The starting design is a nanobody set against a CULT domain-containing protein from a Leptospiraceae bacterium.

Target: MRLIPLAEQKPGSEYPDAVRELLRSRNTKLRDAEETRELHQKERSEYAPWLVCARCAEPITMPENACSVDGRHRHICTNPQGITFEIGCFTQAPGVQTVGPEIIEHTWFAHYAWRIALCSRCHTHLGWCYTQERSADTDTLTKFAGLILNRLRAGNMPGSFS

Starting design: QVQLQESGGGLVQAGGSLRLSCAASGSTSGINFMGWYRQAPGKEREFVAGIRKDGSTNYADSVKGRFTISRDNDTVYLQMNSLKPEDTAVYYCAALVIENLLGQDVDEYWGQGTQVTVSS

Predicted complex (target, then binder):
Amino acid sequence: MRLIPLAEQKPGSEYPDAVRELLRSRNTKLRDAEETRELHQKERSEYAPWLVCARCAEPITMPENACSVDGRHRHICTNPQGITFEIGCFTQAPGVQTVGPEIIEHTWFAHYAWRIALCSRCHTHLGWCYTQERSADTDTLTKFAGLILNRLRAGNMPGSFS
Amino acid sequence: QVQLQESGGGLVQAGGSLRLSCAASGSTSGINFMGWYRQAPGKEREFVAGIRKDGSTNYADSVKGRFTISRDNDTVYLQMNSLKPEDTAVYYCAALVIENLLGQDVDEYWGQGTQVTVSS
């Protein structure tokens, strides 16, 4: 399996196309003319882009939550059944709901237990939520989500989130 | 394994009603979620309504207040009222099965679909 190198948490780096396009589009918008700059400051939180469930458009996380774990944002992981996923790491994913207990067996991230993470609306399997078993190191994340990137897409529907 | 059989589709005038059924058979004890999705020609498949193992329900915004999902044992129903031409699609039943939490995956099963056509 080919490991995909991941740059640091920067827009437009080694993210999947949907994530890179979303981050690229936001950066371009932020560098627009003066009038968009004023609108941008007043309405930024209302129009912030989301990564949404590809099947039901439930808001899952924001691109600014992207993070690196084990030196990478993106990981190619294979489960015990031989199914391969490309996941991206996020510090939080408020649109998911977890199922089951924390499990350490077959974890892809040493010292992190996983739980299956489903879309909170339509229950599409979106990935796993990870919790560090017992952290003694303040330089590592205590929690993160590993989200299956081809099950997310960009969403810019400010009014649809209420 | 789980097999899903949809029924209840058809042609109806706008404002009318239809009731879809989806019967699940096979190894159904692991079903965590059952739901309805729809796909209109030239569009992606979209979520319509779902029901969790604990009985709680969710709906797409476009159908909330008009559609009602319910379950009786391993059969799920979608009552569709106040139908609109934009509800025209093939409706698919899906079941999400979590039998082995240690497997780091979730199994999905789909029916063959039932056509719903709403004429104006």

Numbering is sequential along each chain, not by an antibody scheme. The binder's CDR1, CDR2 and framework gather around the target loop from S120 to H125, while CDR3 reaches across to the target's N79, H106 and tryptophans W108, W114 and W128. Binder residues D61 and E108 form salt bridges with target R121 and R55, respectively. All structures and outcomes here are computed, and none has been tested by experiment.

## Design 1: Q104I

The binder's Q104, in CDR3, lies against the target's tryptophans and hydrogen-bonds to the backbone of target H106. The predicted verdict on Q104I is an impaired binder. Isoleucine keeps the tryptophan contacts but loses H106, and the neighboring binder residues release target I103 and N79. The site probably needs a polar tip as well as a greasy stem.

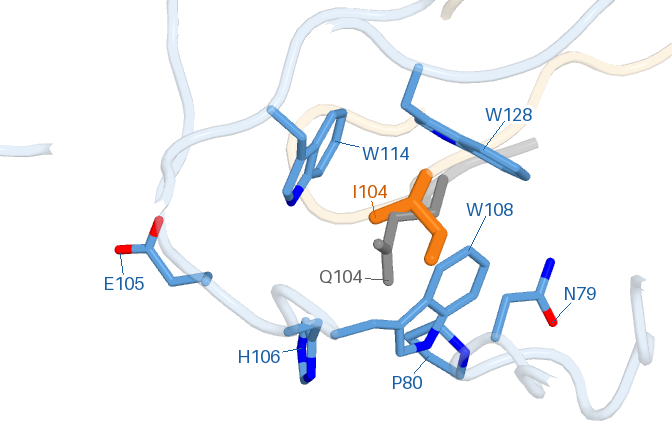
Q104I beside target H106, W108, W114 and W128, with the old side chain gray, the new one orange and target residues blue. The close-ups each come from a single predicted structure, whose polar contacts are dashed; a bond that most other predictions lack is treated as absent in the text.

## Design 2: N58T

In CDR2, N58 hydrogen-bonds to the backbone of target S120 and R121. With N58T, predicted affinity exceeds that of the best design so far, and the edit is kept. Threonine holds R121 but gives up S120. The contacts do not explain the gain, though a β-branched residue may steady the binder's strand.

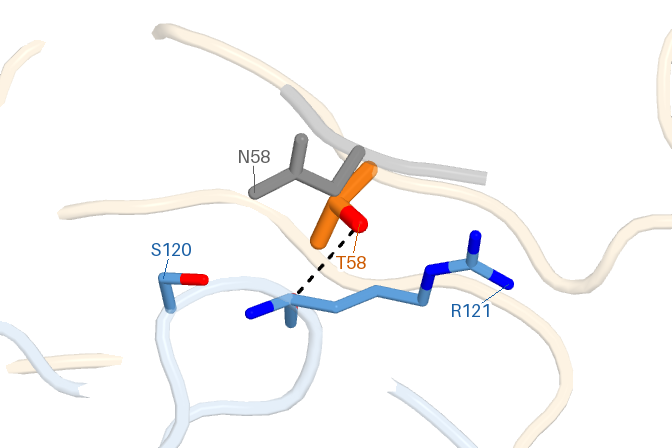
N58T beside target S120 and R121.

## Design 3: N32W

In CDR1, N32 hydrogen-bonds to target H123. N32W seems to diminish predicted affinity. Tryptophan rests on target V99 instead. New contacts appear elsewhere, but binder F47 leaves target C56 and binder L96 leaves H123, suggesting that the bulky ring shifts the binder's seating.

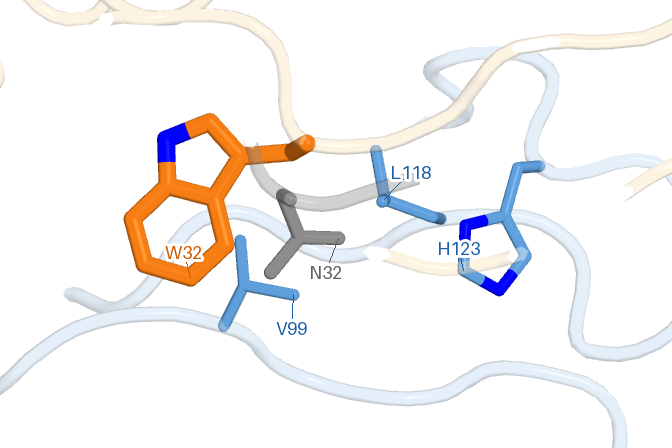
N32W near target V99, L118 and H123.

## Design 4: D105N

At this stage D105, in CDR3, only grazes its target neighbors, including Q81, I83, F85 and H125. D105N is modelled as an improved binder and is carried forward. Asparagine hydrogen-bonds to target Q81. A neutral amide can donate as well as accept, and likely sits better than a charge near I83 and F85.

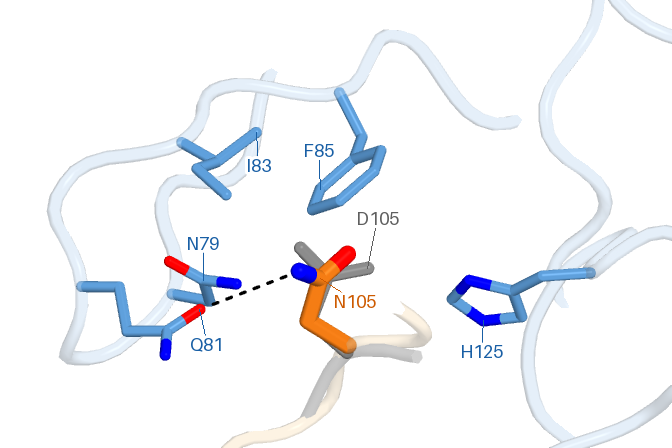
D105N among target N79, Q81, I83, F85 and H125.

## Design 5: G103D

The binder's G103, in CDR3, bonds to target N79 through its backbone. The affinity predicted with G103D exceeds that of the best design so far, so the edit stays. Aspartate keeps that bond and lies against target Q81, hydrogen-bonding to it, while binder Q104 gains a backbone bond to N79. Having a side chain here probably adds contact and restrains the loop.

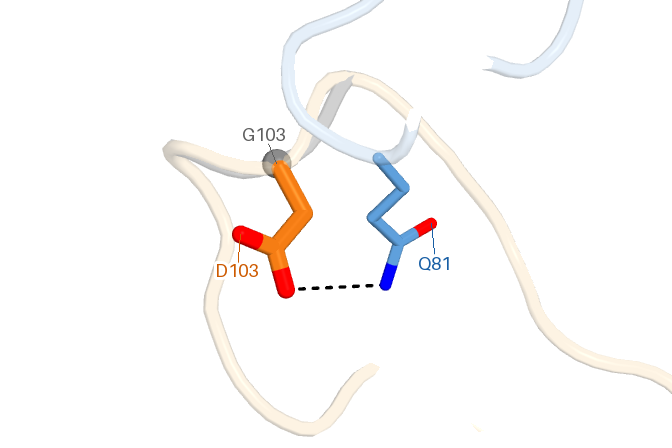
G103D beside target Q81.

## Design 6: F33M

In CDR1, F33 covers target C122 and H123. F33M sharply diminishes predicted affinity. Methionine reaches only H123, and binder Q104 loses its hold on target N79 and P80. A flat, rigid ring apparently braces this loop in a way that a flexible chain cannot.

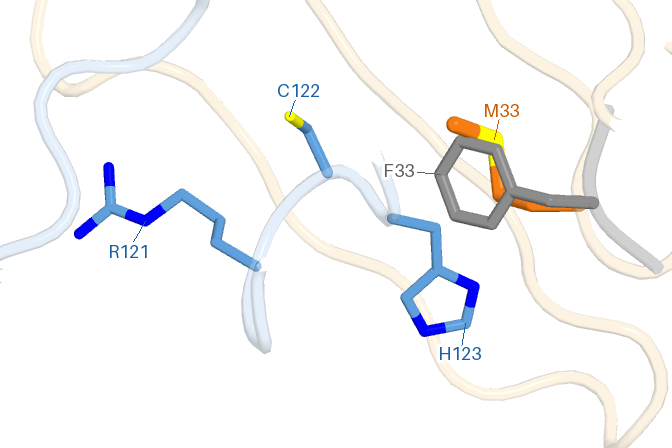
F33M against target R121, C122 and H123.

## Design 7: L101P

The binder's L101, in CDR3, now just brushes the target around V99 to I103. L101P is computed to be an equivalent binder and is not adopted. Proline makes only faint contact with target I103 and W114, and binder R52 gains a hydrogen bond to target Q97. The leucine was probably contributing little.

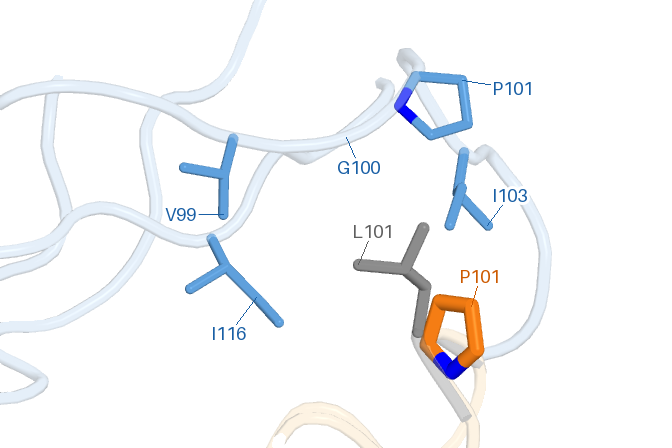
L101P near target V99, G100, P101, I103 and I116.

## Design 8: Q104D

The binder's Q104 spans target N79, P80, H106 and the tryptophans. With Q104D, predicted affinity trails far behind the best design so far. Aspartate hydrogen-bonds to N79 but misses P80, H106 and W108, and binder D103 and N105 lose contacts too. It is likely too short, and its charge is costly to bury among aromatic rings.

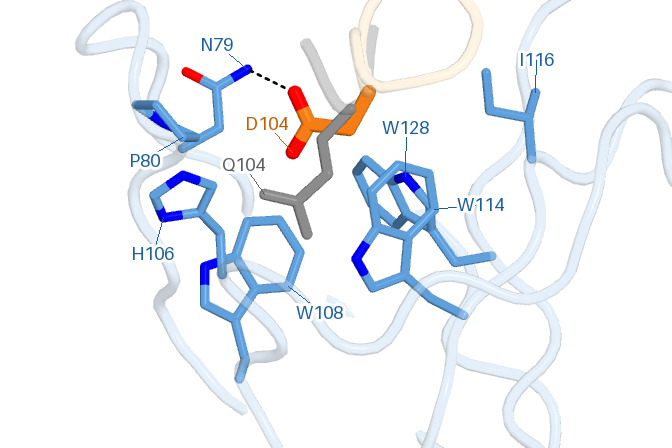
Q104D among target N79, P80, H106, W108, W114 and W128.

## Design 9: D103Y

The binder's D103 hydrogen-bonds to target Q81 and, through its backbone, to N79. D103Y seems to leave predicted affinity intact, and aspartate stays. Tyrosine keeps the backbone bond and leans on Q81 without bonding to it. Contact with Q81 may therefore matter more than charge or that particular hydrogen bond.

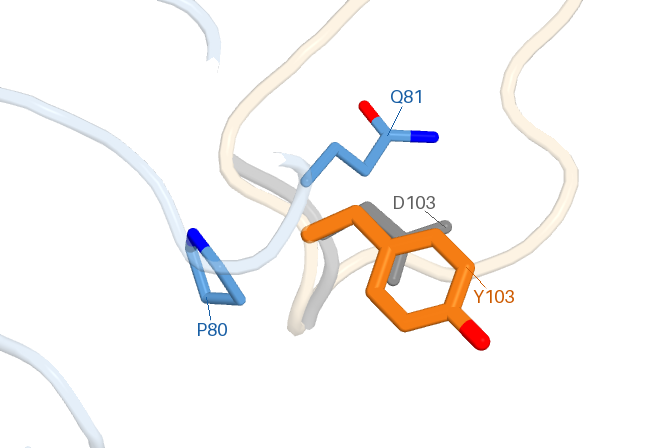
D103Y beside target P80 and Q81.

## Design 10: N105Y

The binder's N105 hydrogen-bonds to target Q81. The model makes N105Y an impaired binder. Tyrosine touches Q81 without the bond, and binder Q104 loses its backbone link to target N79. This position appears to suit a small, neutral amide better than either a charge or a large ring.

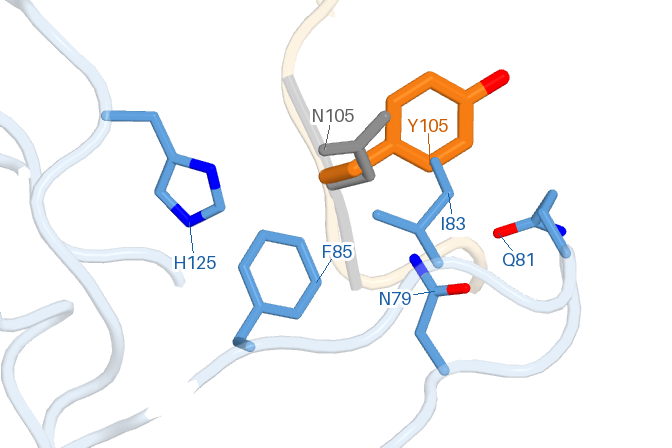
N105Y among target N79, Q81, I83, F85 and H125.

## Design 11: Y59R

In CDR2, Y59 has only glancing contact with target R121. Predicted affinity with Y59R matches that of the best design so far, and the edit is dropped. Arginine is just as detached, so the side chain probably lies outside the working interface.

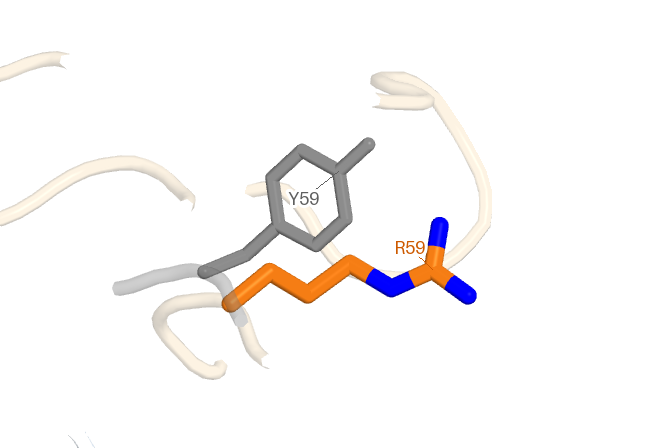
Y59R, with no target residue close enough to be drawn.

## Design 12: E108Y

In CDR3, E108 forms a salt bridge with target R55. E108Y is expected to diminish affinity. Tyrosine hydrogen-bonds to the backbone of target H123 and H125, but the salt bridge goes, as does binder Q104's backbone bond to target N79. The new bonds apparently do not repay these losses.

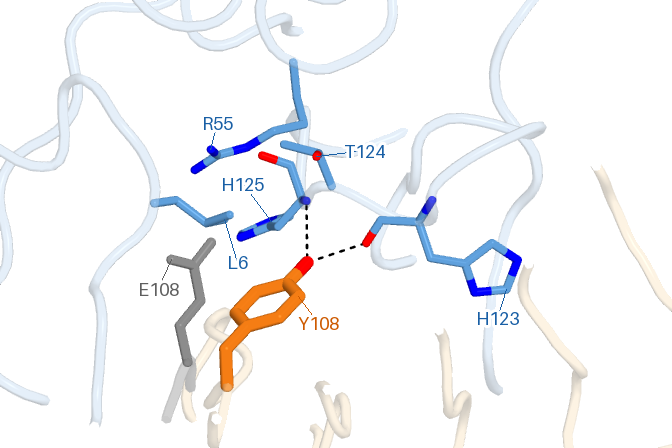
E108Y near target R55, H123, T124 and H125.

## Design 13: L101V

The binder's L101 skims the target near P101 and I103. The predicted verdict on L101V is an equivalent binder, so leucine remains. Valine settles against target I103, but this contact is presumably too peripheral to matter.

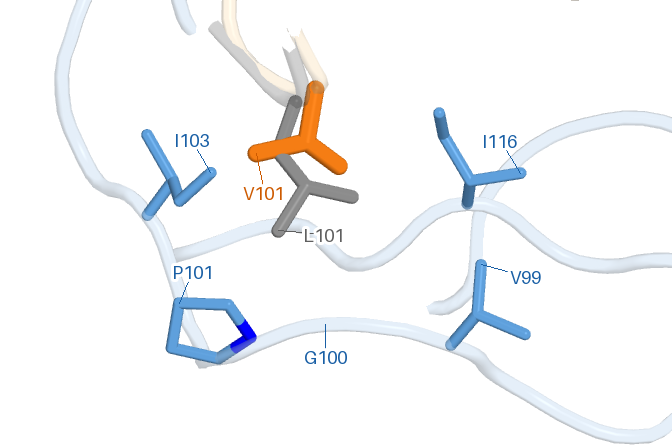
L101V near target V99, G100, P101, I103 and I116.

## Design 14: L96Y

Near the start of CDR3, L96 rests against target H123. With L96Y, computed affinity surpasses that of the best design so far, and the edit is retained. Tyrosine keeps H123, extends to target T124 and hydrogen-bonds to target R55. It likely helps by covering more of the loop while tying it to a polar partner.

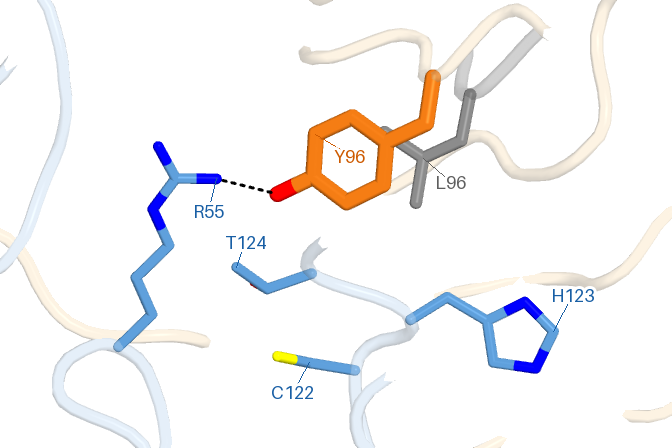
L96Y beside target R55, C122, H123 and T124.

## Design 15: L101I

The binder's L101 still makes only slight contact around target V99 to I103. L101I leaves predicted affinity about the same and is not kept. Isoleucine meets target I103, while binder F47 loses its backbone bond with target R55. As with proline and valine, the choice of nonpolar side chain here seems unimportant.

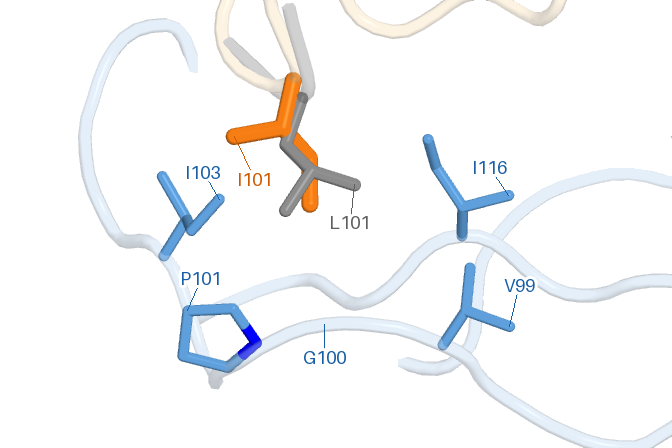
L101I near target V99, G100, P101, I103 and I116.

## Design 16: Q104N

The binder's Q104 reaches past the target's tryptophans to the backbone of H106. Q104N is predicted to be an impaired binder. Asparagine bonds to target N79 and W128 but misses P80, H106 and W108, and binder D103 and N105 lose hydrogen bonds. The amide is preserved, so glutamine's extra methylene probably supplies essential reach.

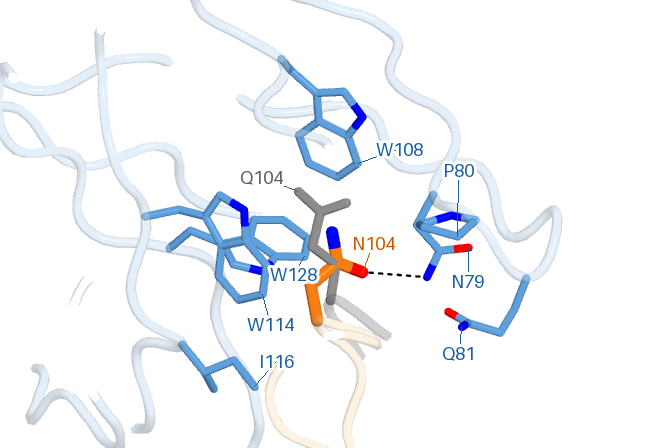
Q104N among target N79, P80, W108, W114 and W128.

## Design 17: N32E

The binder's N32 hydrogen-bonds to target H123. Modelled affinity with N32E is level with the best design so far, and asparagine stays. Glutamate hardly meets target V99 or H123. Binder R52 and Q104 lose their bonds to target H123 and H106, with no evident cost. The N32 bond seems dispensable, which points to bulk as tryptophan's problem.

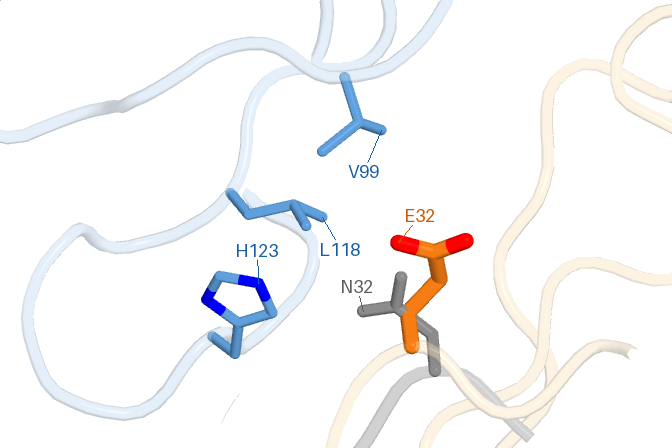
N32E near target V99, L118 and H123.

## What this target wants

The best design overall is design 14, which combines N58T, L96Y, G103D and D105N. It is predicted to bind far better than the start, with a confidently modelled interface.

Final design: QVQLQESGGGLVQAGGSLRLSCAASGSTSGINFMGWYRQAPGKEREFVAGIRKDGSTTYADSVKGRFTISRDNDTVYLQMNSLKPEDTAVYYCAAYVIENLLDQNVDEYWGQGTQVTVSS

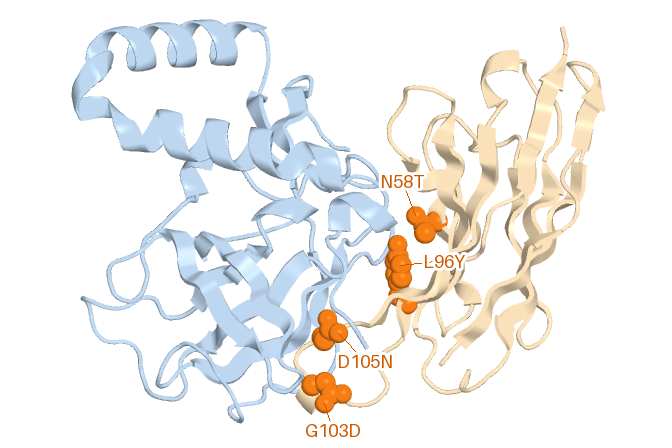
The final complex, with the target pale blue, the binder pale orange and the side chains that differ from the start as orange spheres.

The predictions favor a binder that holds two patches. At the target's tryptophan cluster, binder position 104 wants glutamine, long enough to lie along the rings and neutral but polar at its tip. Beside it, asparagine at 105 and a side chain at 103, either aspartate or tyrosine, engage target Q81.

At the target's S120 to H125 loop, the predictions favor phenylalanine at binder position 33, threonine at 58 and tyrosine at 96, with glutamate at 108 pairing with target R55. Binder F47, R52, D61, L102 and V106 also make contacts, though their importance is untested. Binder positions 59 and 101 tolerate the substitutions tried.

The changes to avoid are shorter, charged or purely nonpolar residues at binder position 104, loss of the ring at 33 or the salt bridge at 108, a return to aspartate at 105, and large aromatics at 32 or 105.